# A nanobody against the diversity-generating retroelement protein bAvd

The starting design is a nanobody that sits against a largely helical, acidic face of the archaeal protein bAvd.

Target: MQDLKLFQKSYDFYEEVYPTLKNFPQSERFVMVQKIQDSFLEFISHIISARKASNTLHHLRKADRELEKTKIFFRLSRDLGFISSGQHENISEDLVELGKMLGGWIENEK

Starting nanobody: DVQLQESGGGLVQAGGSLRLSCAASGSISSFEAVGWWRQAPGKEREFVARIKKTGKITLADSVKGRFTISIDSAENTLALQMNRLKPEDTAVYYCFAVDRSDYWGQGTQVTVSS

Numbering runs sequentially along each chain, not by an antibody scheme. The binder's CDR2 supplies positive charge: Arg50, Lys52 and Lys56 together form salt bridges with the target's Glu16, Glu89, Glu93, Asp94 and Glu97. In CDR1, Glu32 hydrogen-bonds to target Thr20 and Gln87. CDR3 covers target Ser84, Gly86 and Gln87, while framework Trp37 rests against target Glu89. All structures and outcomes here are computed predictions, untested by experiment.

## Trial 1

With aspartate in place of Glu32 and asparagine in place of Val98, the modelled interaction gets much weaker, and no reliable binding mode emerges. Shortening the CDR1 residue may withdraw it from target Thr20 and Gln87, while the polar amide may suit Gly86 and Gln87 less well than valine does. Either replacement could be responsible.

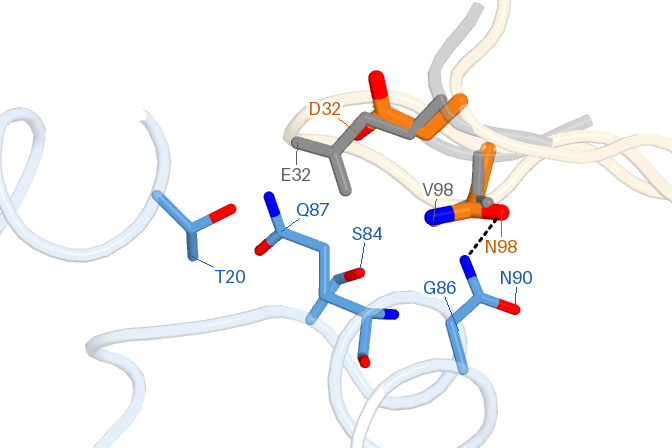
Asp32 and Asn98 near target Thr20, Gly86 and Gln87, with old side chains gray, new ones orange and target residues blue. Only one of the repeated predictions is pictured each time, with dashes for its possible hydrogen bonds; some don't hold up in repeat predictions, and the text doesn't count them.

## Trial 2

Serine in place of Ala33 and arginine in place of Lys52 make the modelled interaction much stronger. Alanine only grazes target Asn90, whereas serine hydrogen-bonds to it. Arg52 keeps lysine's salt bridges to target Glu16 and Asp94, adds Glu93, and lies against Asn90 while hydrogen-bonding to its backbone. Its broad guanidinium group plausibly serves several partners at once, though the credit cannot be divided between the replacements. This design becomes the incumbent, the best so far and the basis for further changes.

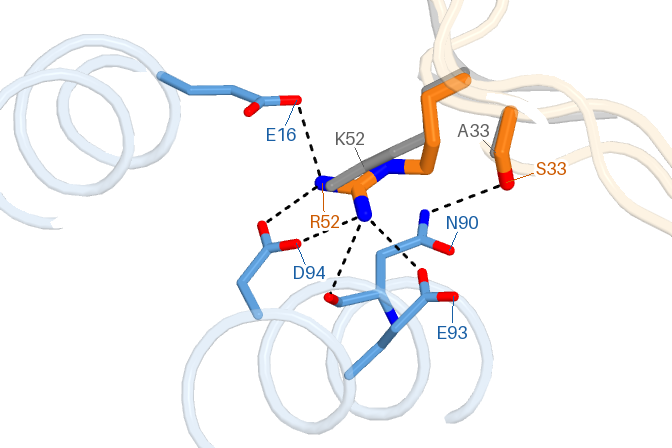
Ser33 and Arg52 with target Glu16, Asn90, Glu93 and Asp94.

## Trial 3

Tyrosine in place of Arg52, together with methionine in place of Asp99, weakens the modelled interaction sharply. The nanobody has no dependable placement. Tyrosine cannot reproduce arginine's salt bridges, a likely cost, but the CDR3 replacement may also matter, since the Asp99 backbone hydrogen-bonds to target Gln87.

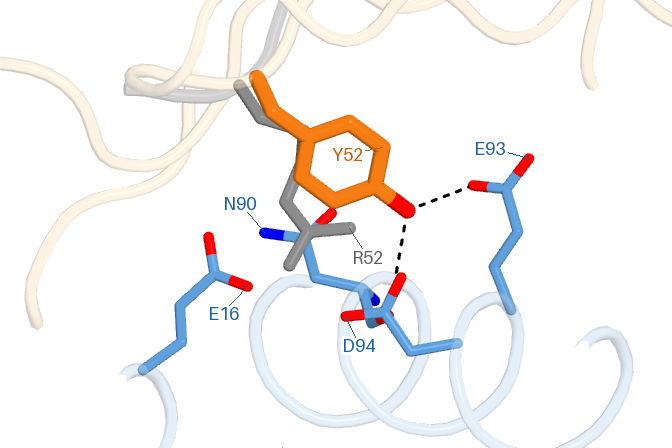
Tyr52 with target Glu16, Asn90, Glu93 and Asp94.

## Trial 4

Asparagine in place of Ser33 and valine in place of Arg52 give a far weaker modelled interaction, with the orientation uncertain. Valine is short and nonpolar, with nothing to offer the target's carboxylates, and asparagine may be too large for serine's spot beside target Asn90.

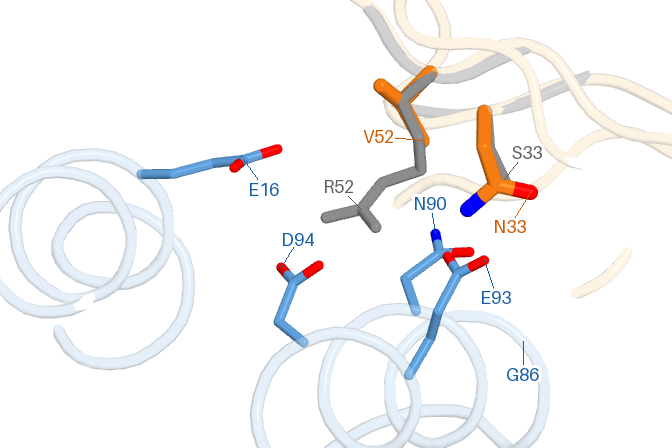
Asn33 and Val52, laid onto the earlier design's pose, near target Glu16, Asn90, Glu93 and Asp94.

## Trial 5

With arginine in place of Ser33, the modelled interaction becomes much weaker. No trustworthy complex is predicted. Serine's small hydroxyl reaches target Asn90, and arginine probably crowds that space. An acidic target evidently does not welcome positive charge everywhere.

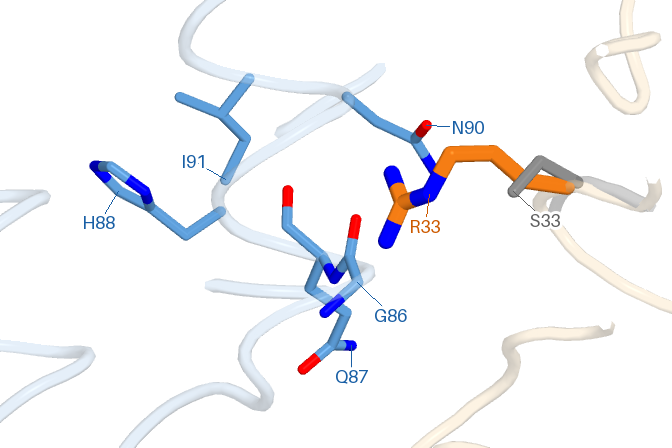
Arg33, laid onto the earlier design's pose, near target Gly86, Gln87 and Asn90.

## Trial 6

Glutamate in place of Arg52 and lysine in place of Arg100 greatly weaken the modelled interaction, leaving the docking unresolved. The first reverses the charge facing target Glu16, Glu93 and Asp94, which should be repulsive. The second preserves the charge of a CDR3 residue resting on target Asn23.

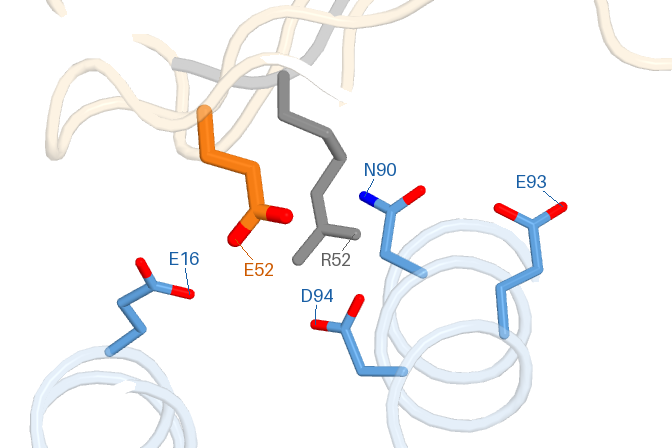
Glu52 with target Glu16, Asn90, Glu93 and Asp94.

## Trial 7

With glutamine in place of Arg52 and isoleucine in place of Val98, the modelled interaction is far weaker and no convincing arrangement appears. Glutamine can hydrogen-bond but cannot form salt bridges, and isoleucine adds bulk against target Gly86 and Gln87. Every loss of Arg52 so far accompanies another replacement, so its importance remains an inference.

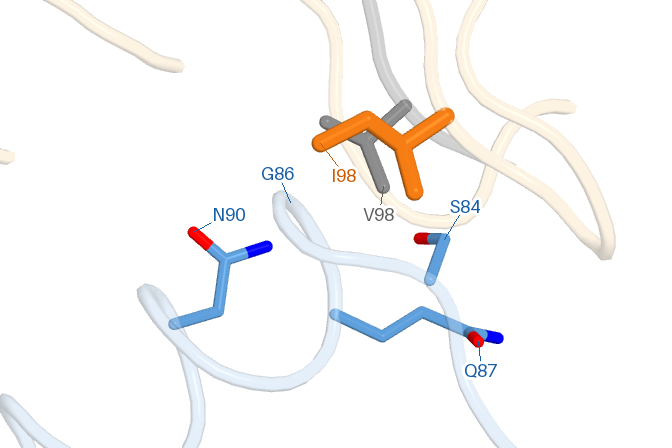
Ile98 beside target Ser84, Gly86, Gln87 and Asn90.

## Trial 8

Lysine in place of Arg100, on its own, leaves the modelled interaction essentially unchanged. Arginine lies against target Asn23, while lysine only brushes Asn23, Ser84 and Gln87. That packing seems dispensable, which points to Glu52 as the main problem in trial 6. The incumbent keeps Arg100.

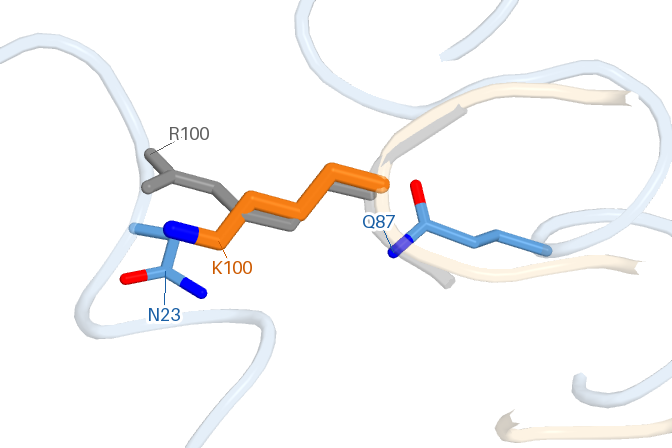
Lys100 near target Asn23 and Gln87.

## Trial 9

Aspartate in place of Glu32, alone, makes the modelled interaction weaker. Glutamate packs against and hydrogen-bonds to target Gln87. The shorter aspartate engages Asn90 instead and brings its negative charge near target Glu16. The binder also loses the Arg52 salt bridge to Glu16, the Lys56 bridge to Asp94, and Thr58's packing on Glu93. Glutamate's extra reach apparently puts the charge where it is better tolerated.

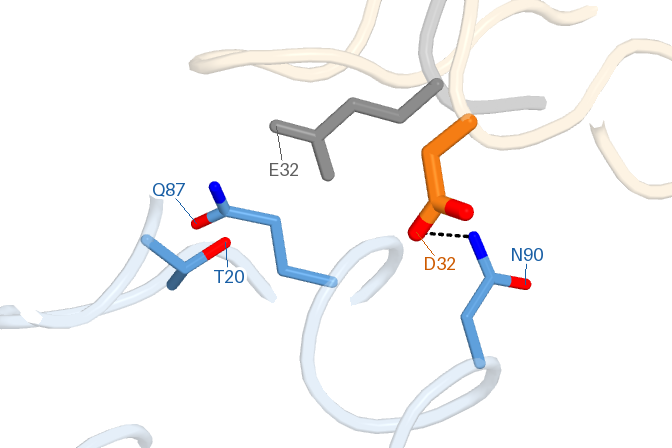
Asp32 with target Thr20, Gln87 and Asn90.

## Trial 10

Asparagine in place of Arg100 produces no clear change in the modelled interaction. A hydrogen bond to target Asn23 takes over from packing, and binder Thr58 no longer packs against target Glu93. Position 100 seems not to need a charge, and the incumbent stands.

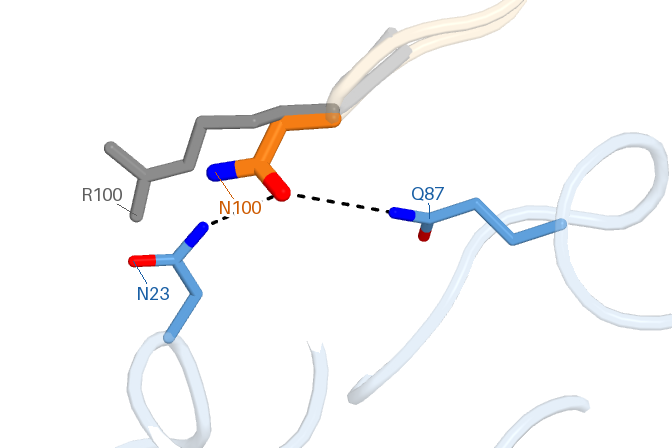
Asn100 near target Asn23 and Gln87.

## Trial 11

Tyrosine in place of Glu32 and histidine in place of Asp99 leave the modelled interaction much weaker. Both lose hydrogen bonds to target Gln87. The tyrosine only skims Glu16, Pro19, Thr20, Gln87 and Asn90, and histidine makes glancing contact with Gln87. The ring seems to find no snug seat, but this trial cannot separate the replacements.

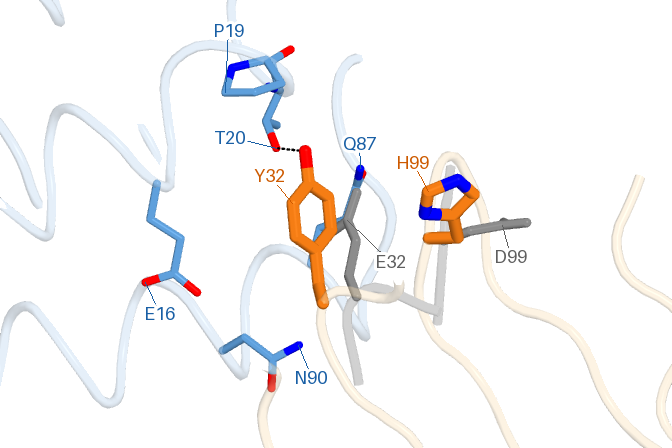
Tyr32 and His99 with target Glu16, Pro19, Thr20, Gln87 and Asn90.

## Trial 12

With alanine in place of Thr58, the modelled interaction holds about level. This CDR2 threonine hydrogen-bonds to and packs against target Glu93, which alanine hardly reaches. Binder Arg50 and Arg52 may already satisfy that carboxylate. Thr58 stays in the incumbent.

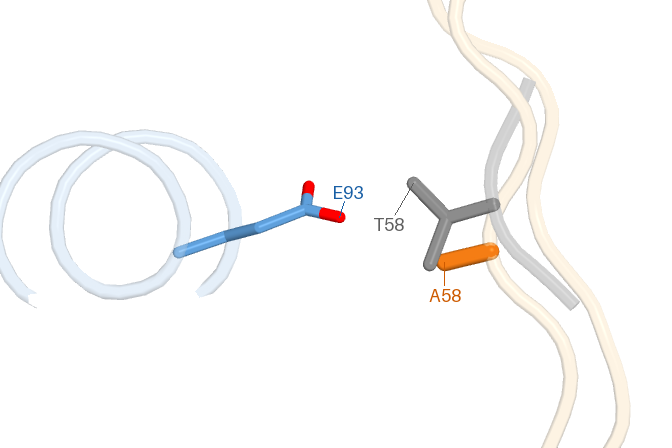
Ala58 beside target Glu93.

## Trial 13

Proline in place of Asp99 makes the modelled interaction far weaker, with no credible bound position. Aspartate's contact is a backbone hydrogen bond to target Gln87. Proline lacks an amide hydrogen and restricts backbone angles, so it may distort CDR3.

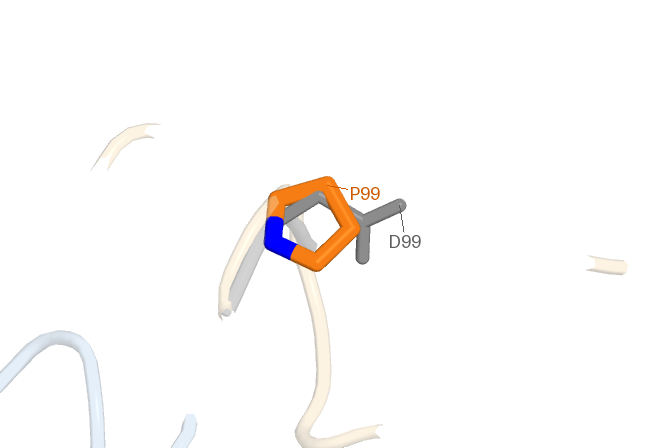
Pro99, with no target residue close enough to be drawn.

## Trial 14

With histidine in place of Asp99, alone, the modelled interaction gets stronger. The backbone hydrogen bond to target Gln87 disappears, and histidine has no persistent target contact. Elsewhere, binder Lys56 trades target Asp94 for Glu93, and Thr58 loses its packing on Glu93. These contacts do not explain the gain, though shedding negative charge near an acidic target may help if the loop keeps its shape.

His99 joins the incumbent. The result implicates Tyr32 in trial 11 and suggests that proline's problem is conformational rather than the lost hydrogen bond.

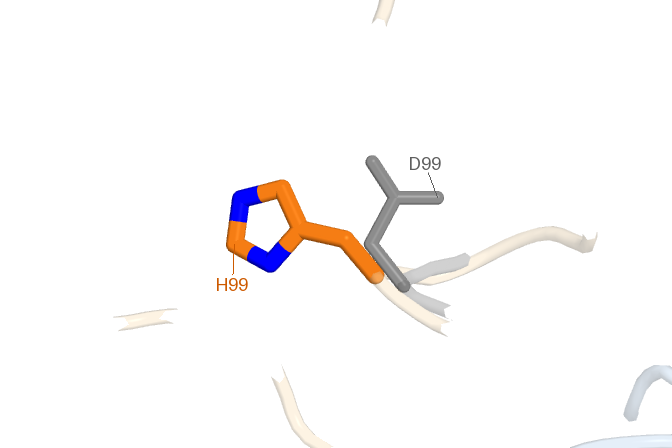
His99, with no target residue near enough to appear.

## Trial 15

Glycine in place of Ser33 weakens the modelled interaction. The hydrogen bond to target Asn90 goes, with no steady contact replacing it, and CDR1 may become more flexible. Being small seems insufficient here, and the hydroxyl probably contributes.

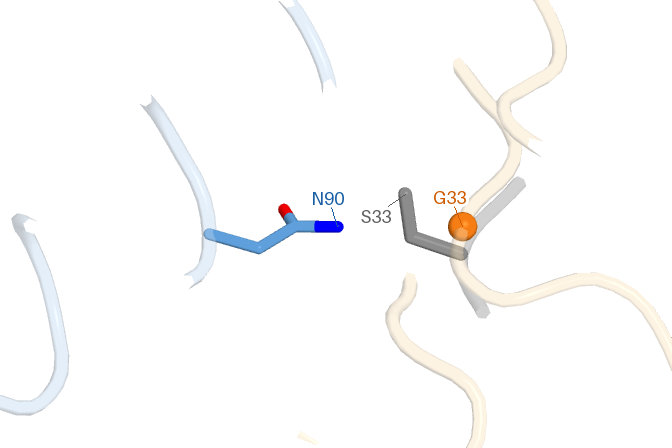
Gly33 near target Asn90.

## Trial 16

Arginine in place of Lys53 leaves the modelled interaction about the same. This CDR2 lysine has no lasting target contact, whereas arginine forms a salt bridge with target Glu16. However, binder Arg52 loses Glu16 and Lys56 loses its bridge to Glu93, so the gain appears to be cancelled. Lys53 is retained.

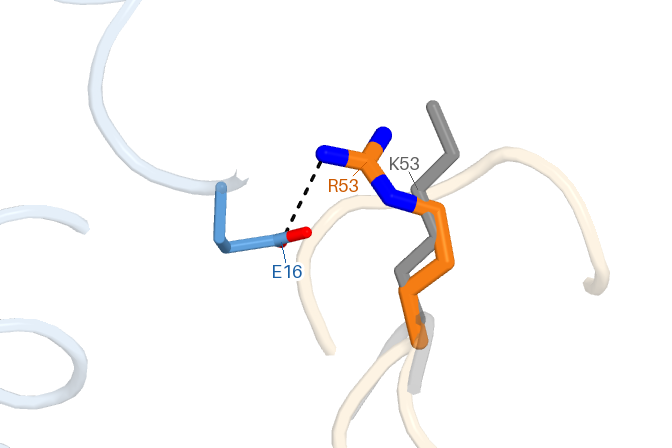
Arg53 with target Glu16.

## What this target wants

The best design overall carries Ser33, Arg52 and His99. Its modelled interaction is much stronger than the starting design's, and its interface is predicted with confidence.

Final nanobody: DVQLQESGGGLVQAGGSLRLSCAASGSISSFESVGWWRQAPGKEREFVARIRKTGKITLADSVKGRFTISIDSAENTLALQMNRLKPEDTAVYYCFAVHRSDYWGQGTQVTVSS

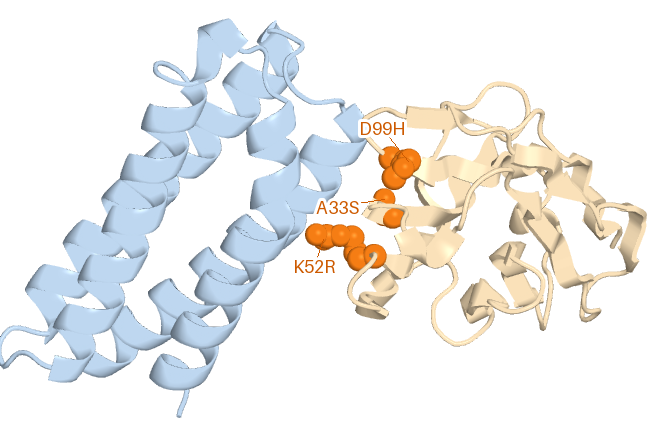
The final complex, with the target pale blue, the binder pale orange and side chains that differ from the start as orange spheres.

The predictions favor a positively charged CDR2 against the acidic helices, centered on arginine at binder position 52, which spans target Glu16, Glu93 and Asp94. Binder Arg50 and Lys56 support it at Glu93, with Lys56 also reaching Glu97. In CDR1, they favor a small hydroxyl at 33 for target Asn90 and glutamate's reach at 32 for Gln87.

Binder Phe96 and Val98 cover target Gly86, Asp102 hydrogen-bonds to Ser84 and the Gly86 backbone, and Trp37 rests on Glu89. Of these, only Val98 is varied, and never alone. Histidine is preferred to aspartate at binder position 99, while 53, 58 and 100 tolerate the replacements tried.

The predictions argue against removing or reversing the charge at 52, bulk or glycine at 33, aspartate or tyrosine at 32, and proline at 99. A new salt bridge is not expected to help if it merely takes a neighbor's partner.